Researcher: The target is a bacterial pyrroline-5-carboxylate reductase catalytic N-terminal domain-containing protein.

Target sequence: MKIAVVGAGRLGSALAKRLVQAGHDVTMCFARENGWEERANKVGARAAPVTEAAAGADVIALTVPWGAVDAAVAALGGLEGKVVWDCTNALKPDYSGLAVGTTTSAGEIIASRFPHARVVKGIPPFAELLASDDPTINGQPAGSFVCGDDAGAKTVVMELLSALPAAAVDSGPLENARYAEAAGFLLVRLAYGQGLGARVGLALQHQ

Starting design, a 75-residue minibinder: SRPKREAIAASERFLAGEISADELEEQAEELQKITPLEDIEFMWLLLNFVNNYGASGTEEALETAKSRIRKLIAQ

Backbone model:
């Protein structure tokens, strides 16, 4: 699949590397003024300007910090018919809490910015975990709760998550991103606030 | 811890203009691998603050990152 990874930070780089290893055609874009081409090359991805990367892509993966989302949206323009995979963690600038919730979500805000795209929320496992030699925890991939209103787009994102690997869970409509994002921040608090480290994940147990 | 002390030293060089944001991020990423549990939050915050600069690369983003890093290492 052709995937544009928007953002060349820690998450974007870890995500791009895993997707390249899974056999996808990955292009990284929207990075620092300099150096994003070098970051892309280190992980086996291509680098291109945002408009070129987006035009050629089947999936647009948003990996930028929350504070950069407006700039990314402006650079991307309209993404009519594209699958937009929202990987963002909508944290306050000081990382002390969620910037958004509980009456809306980052996924819903991003969807409002791309009204003709098929937006799917799916926070991947921690970048530190994905970058490690073994991205599983006791032989199991970390859970990812996938929220979206387009069934085909959710299937695509769940397949991409599974290739990282992550244990993708169809978590219903995009409105449920409100709760998936809160669960994601709880995991951040446990991993980094309470010192469990990045080798943590959520799992849905059900019969 | 030694990884935290080294990360603070690298941050001070970044704030002084002696190394770039990319150089600080790279050094901090290597230090994170050996950071003891009690300093995990410090390293996570440092990496996120310097990573925020990388997303846009603007002078405003750089000054914001410097301000937050300055506060973090002063604790």
């Amino acid at each position: 699949m052709k995937i544009a990874v928007v953002g060349a930070g820690r998450l974007g780089s870890a995500l791009a590397k895993r997707l390249v290893q899974a056999g996808h055609d990955v292009t990284m874009c929207f990075a620092r003024e300099n150096g994003w081409e070098e970051r892309a090359n280190k992980v086996g991805a291509r680098a291109a300007p945002v408009t070129e990367a987006a035009a050629g892509a089947d999936v647009i993966a948003l990996t930028v910090p929350w504070g950069a989302v407006d700039a990314a949206v402006a650079a991307l323009g309209g993404l009519e018919g594209k699958v937009v995979w929202d990987c963002t963690n909508a944290l306050k600038p000081d990382y002390s809490g969620l910037a958004v919730g509980t009456t809306t979500s980052a996924g819903e805000i991003i969807a409002s910015r791309f009204p003709h795209a098929r937006v799917v929320k799916g926070i991947p496992p921690f970048a530190e975990l994905l970058a490690s030699d073994d991205p599983t925890i006791n032989g199991q991939p970390a859970g990812s709760f996938v929220c979206g209103d387009d069934a085909g787009a959710k299937t695509v994102v769940m397949e991409l998550l599974s290739a990282l690997p992550a244990a993708a869970v169809d978590s219903g409509p995009l409105e449920n991103a409100r709760y998936a994002e809160a669960a994601g921040f709880l995991l951040v608090r446990l991993a980094y606030g309470q010192g469990l480290g990045a080798r943590v994940g959520l799992a849905l147990q059900h019969q | 811890s030694r990884p935290k002390r080294e990360a603070i030293a690298a941050s001070e060089r970044f704030l002084a203009g002696e190394i770039s944001a990319d150089e600080l991020e790279e050094q901090a990423e290597e230090l994170q691998k050996i950071t003891p549990l009690e300093d995990i939050e410090f390293m996570w915050l440092l990496l996120n603050f310097v990573n925020n600069y990388g997303a846009s690369g603007t002078e405003e983003a750089l000054e914001t990152a410097k301000s937050r890093i300055r506060k973090l290492i002063a604790q």

How does the binder sit?

Modeller: Its second helix faces a basic patch, where Asp22, Glu25 and Glu29 form salt bridges with target arginines. Its third helix lays Trp44 against the target's Leu91, Tyr95, Val188 and Tyr192, while binder Asn48, Phe49 and Asn52 gather around that same Tyr95. All structures and outcomes here are computed predictions, not laboratory measurements.

Researcher: How does Glu25Phe affect recognition of the target?

Modeller: Predicted recognition looks essentially the same. The binder gives up salt bridges to target Arg32 and Arg39, and the new ring rests against target Arg10, perhaps an even trade. The starting design remains the parent sequence, on which the next candidate is built.

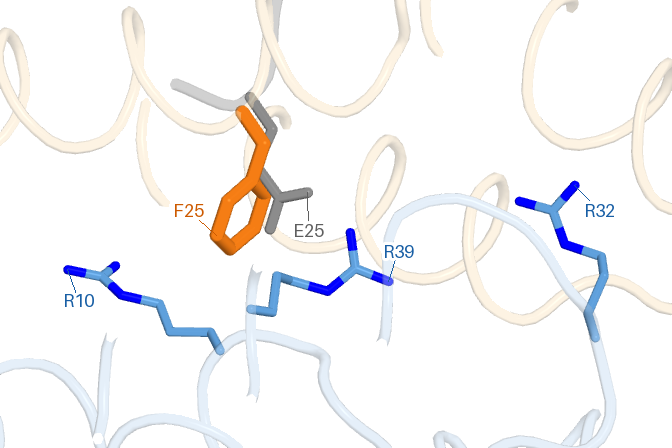
Glu25Phe, with the old side chain gray, the new one orange, and target Arg10, Arg32 and Arg39 blue. Dashes in these pictures mark polar contacts in a single prediction; the discussion ignores those that don't recur across predictions.

Researcher: Does Leu45Ile + Asn48Asp favour binding or disfavour it?

Modeller: It strongly disfavours predicted binding. In the parent sequence, Leu45 only grazes target Asp94 and Tyr95, while Asn48 lies against that tyrosine. This candidate cannot be placed reliably. A new negative charge near target Asp94 might be responsible, but the two changes cannot be separated.

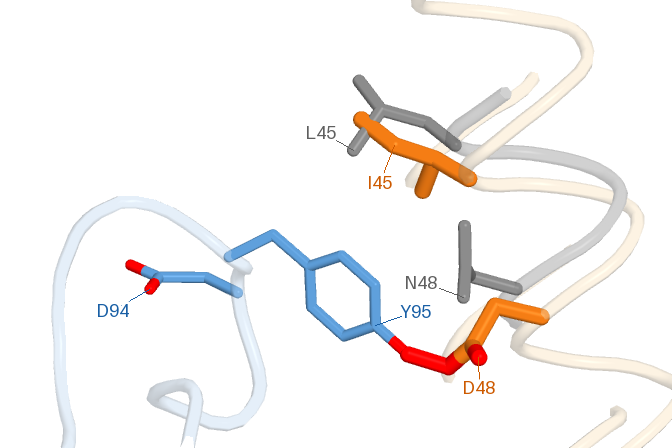
Leu45Ile + Asn48Asp beside target Asp94 and Tyr95.

Researcher: Is the binder worse after Gln32Tyr + Trp44Phe?

Modeller: Yes, it is predicted to bind worse. Gln32 normally hydrogen-bonds to target Arg10 and Glu128, and Trp44 covers a hydrophobic patch. A smaller ring might cover less, or tyrosine might fit the polar site poorly, but there is no dependable pose to show either.

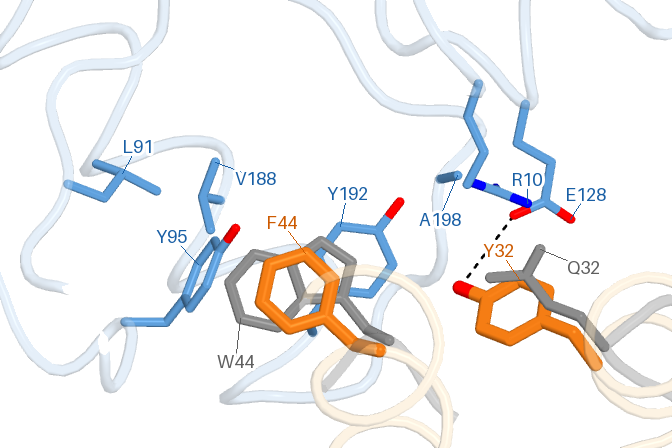
Gln32Tyr + Trp44Phe among target Arg10, Leu91, Tyr95, Glu128, Val188 and Tyr192.

Researcher: What is the expected effect of Asn48His?

Modeller: It is expected to diminish binding. Histidine still meets target Tyr95, but binder Asn52 stops packing there, and binder Glu26 loses its salt bridge to target Lys42. The larger side chain may unsettle the fit.

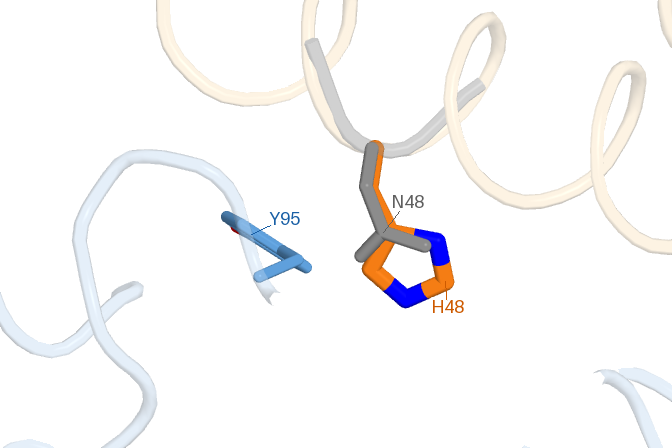
Asn48His beside target Tyr95.

Researcher: What does Glu41Ser do to recognition?

Modeller: Recognition is predicted to suffer. Glu41 lies along target Tyr192, and serine may be too short to replace it, though the candidate's placement is uncertain.

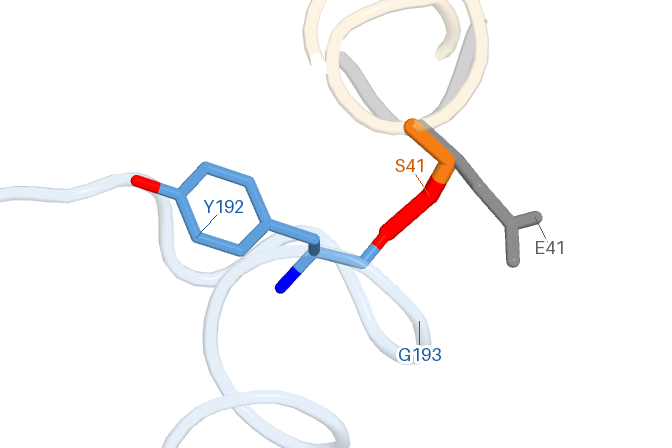
Glu41Ser with target Tyr192 and Gly193.

Researcher: Is Phe49Leu favourable or unfavourable for binding?

Modeller: Neither, the prediction suggests. Phenylalanine touches target Asp94 and Tyr95, whereas leucine keeps only Tyr95, amid small gains and losses elsewhere. An aromatic ring seems dispensable here, but the parent sequence keeps Phe49.

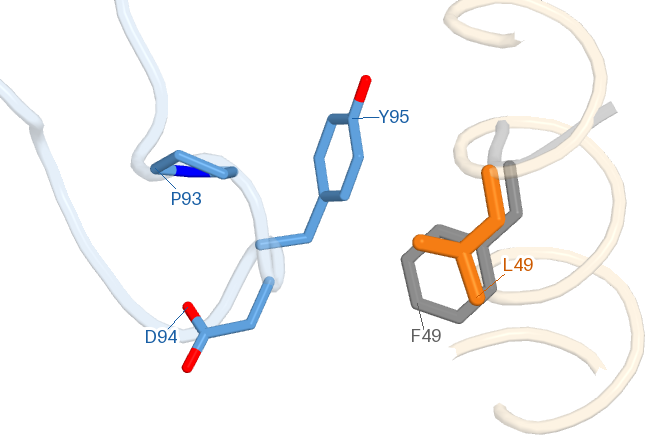
Phe49Leu near target Pro93, Asp94 and Tyr95.

Researcher: Does Glu41Val make a worse binder than the parent sequence?

Modeller: Yes, modelled binding is worse, and no trustworthy pose emerges. Like serine, valine is shorter than glutamate and less suited to a helix, so either reach toward target Tyr192 or helix stability could matter, as could the lost charge.

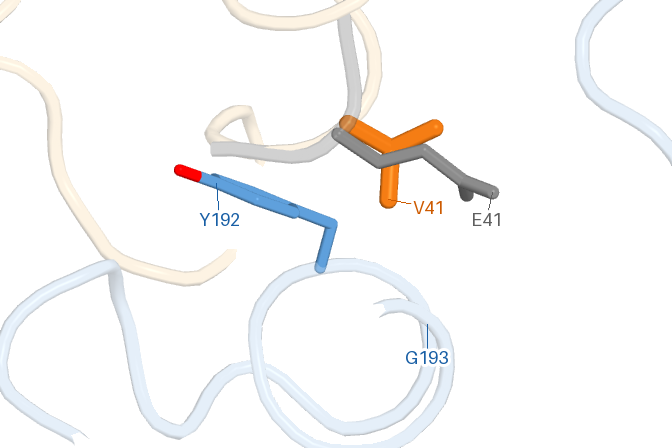
Glu41Val with target Tyr192 and Gly193.

Researcher: What should I expect from Asp22Phe + Glu25Phe?

Modeller: The pair is expected to enhance binding. Both acids formed salt bridges with target Arg32 and Arg39. Now Phe22 rests on target Gly35 and Arg39, and Phe25 on target Gly9, Arg10, Arg32 and Arg39. Binder Glu29 switches its salt bridge from target Arg10 to Arg39. Glycine backbones and arginine side chains offer flat surfaces, which may explain why this basic patch accepts rings. This candidate becomes the parent sequence.

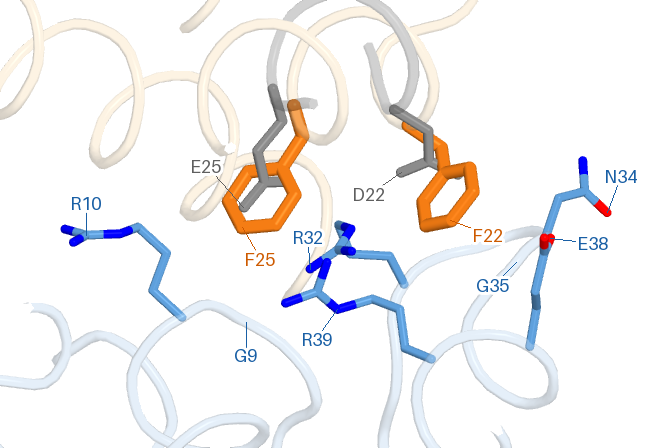
Asp22Phe + Glu25Phe among target Gly9, Arg10, Arg32, Gly35 and Arg39.

Researcher: How does recognition respond to Asn51Glu?

Modeller: Predicted recognition improves. In the parent sequence, Asn51 hydrogen-bonds to target Arg32. Glutamate instead sits against target Gly9 and Arg10, hydrogen-bonding to the arginine's backbone and pairing with its charge. Added reach and negative charge probably both help. Both binder rings, Phe22 and Phe25, also gain contact with target Trp36. Glu51 is carried forward.

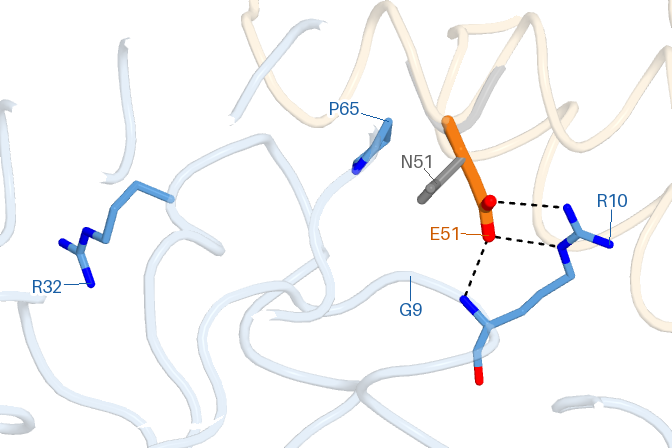
Asn51Glu near target Gly9, Arg10, Arg32 and Pro65.

Researcher: Does Glu29Trp help binding or hinder it?

Modeller: It is predicted to hinder it. Tryptophan keeps contact with target Arg10 and reaches Glu128, but sacrifices the salt bridge to target Arg39. Binder Phe22 and Phe25 also lose touch with target Trp36. The added bulk apparently cannot repay those losses.

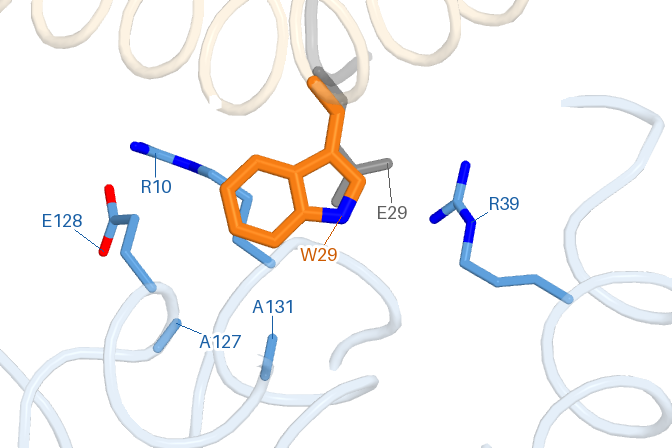
Glu29Trp with target Arg10, Arg39 and Glu128.

Researcher: Is binding poorer after Phe25Tyr + Asn48Phe?

Modeller: Yes, computed binding is poorer. Tyr25 trades packing against target Arg10 for a hydrogen bond to its backbone. Phe48 spreads over target Leu91, Pro93 and Tyr95, but lacks the hydrogen bond Asn48 makes to Arg10. Binder Asn52 also loses target Tyr95, and binder Trp44 loses target Leu91. That suggests crowding, though this candidate alone cannot assign blame.

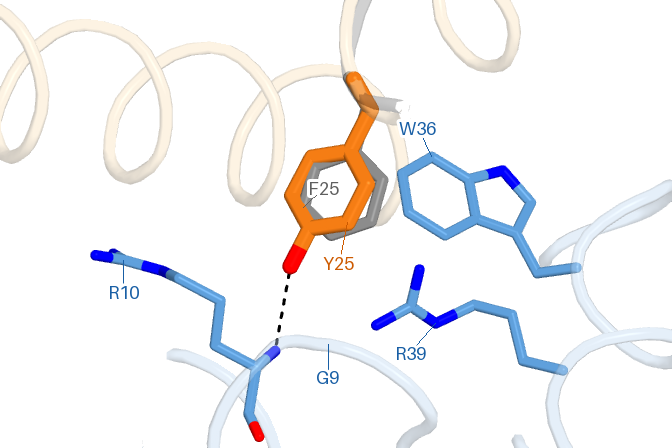
Phe25Tyr, from this pair, with target Gly9, Arg10, Trp36 and Arg39.

Researcher: What is Phe22Asp expected to do?

Modeller: It is expected to diminish binding. The ring lay across target Gly35, Trp36 and Arg39. Aspartate touches target Asn34 and sits near the like charge of target Glu33, while binder Phe25 slips off Trp36. Lost packing and repulsion may both contribute, and the reversal suggests Phe22 matters in its own right.

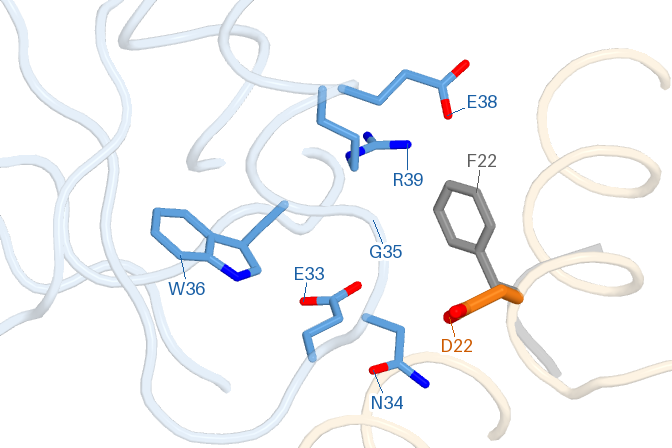
Phe22Asp among target Glu33, Asn34, Gly35, Trp36 and Arg39.

Researcher: How does Phe25Tyr alone affect recognition?

Modeller: Predicted recognition is about the same, so Phe25 stays. Tyrosine keeps target Trp36 and Arg39, exchanging packing against target Gly9 and Arg10 for a hydrogen bond to the Arg10 backbone. This points to Asn48Phe as the likely liability in the earlier pair.

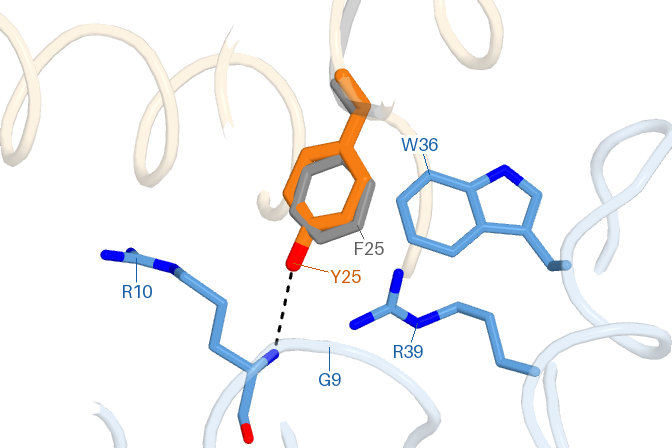
Phe25Tyr with target Gly9, Arg10, Trp36 and Arg39.

Researcher: Does Gly54Leu favour binding or disfavour it?

Modeller: It favours binding in the prediction. Glycine scarcely reaches target Trp36, whereas leucine settles against it, although binder Glu51 loses its packing with target Arg10. Covering the tryptophan probably helps, and leucine may also steady the helix. Leu54 joins the parent sequence.

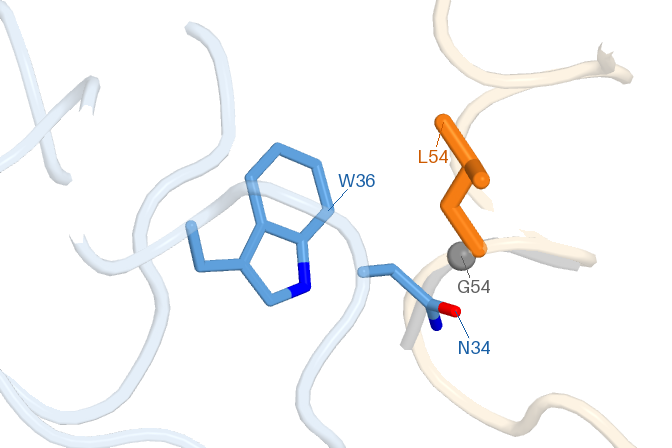
Gly54Leu beside target Asn34 and Trp36.

Researcher: Is the binder worse after Glu29Asp + Glu51Ser?

Modeller: Yes, it is predicted to bind far worse. Asp29 pairs with target Arg10 instead of Arg39. Ser51 hardly meets Arg10, losing the salt bridge, the backbone hydrogen bond and contact with target Gly9. Binder Phe22 and Phe25 shed contacts too. Both changes shorten a side chain, so lost reach is plausible, but their shares are unknown.

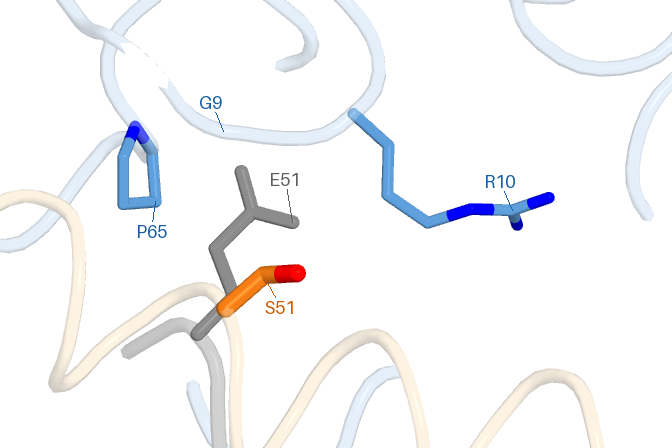
Glu51Ser, from this pair, with target Gly9, Arg10 and Pro65.

Researcher: Which candidate ranks highest overall?

Modeller: The one carrying Asp22Phe + Glu25Phe + Asn51Glu + Gly54Leu. Its predicted binding is far better than the starting design's, and its interface is modelled with confidence.

Its sequence: SRPKREAIAASERFLAGEISAFELFEQAEELQKITPLEDIEFMWLLLNFVENYLASGTEEALETAKSRIRKLIAQ

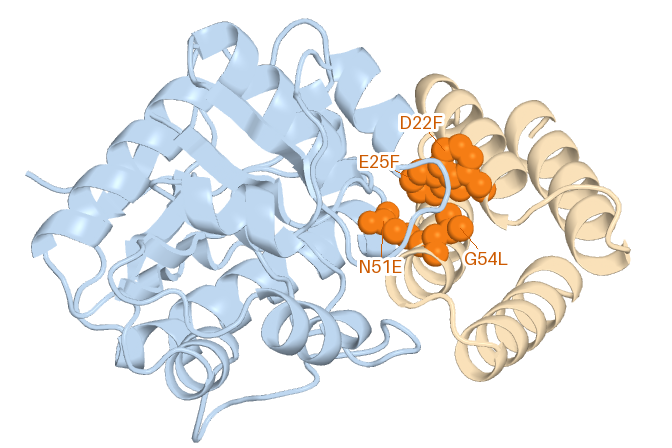
The final complex, with the target pale blue, the binder pale orange and side chains that differ from the start as orange spheres.

Researcher: What does this target want from a binder?

Modeller: The predictions favour hydrophobic cover around target Trp36, supplied by binder Phe22, phenylalanine or tyrosine at 25, and Leu54. Alongside it, they favour glutamates at binder positions 29 and 51, long enough to pair with target Arg39 and Arg10 respectively.

They also favour keeping binder Glu41, which lies along target Tyr192 and, in the final model, pairs with target Arg189, and the small neutral amide of binder Asn48 beside target Tyr95. Binder Gln32 and Trp44 seem worth retaining, though they are only changed together, while position 49 accepts phenylalanine or leucine.

On the binder, the predictions argue against aspartate at 22, tryptophan at 29, short side chains at 41, rings and possibly an acid at 48, and shortening 29 and 51 together.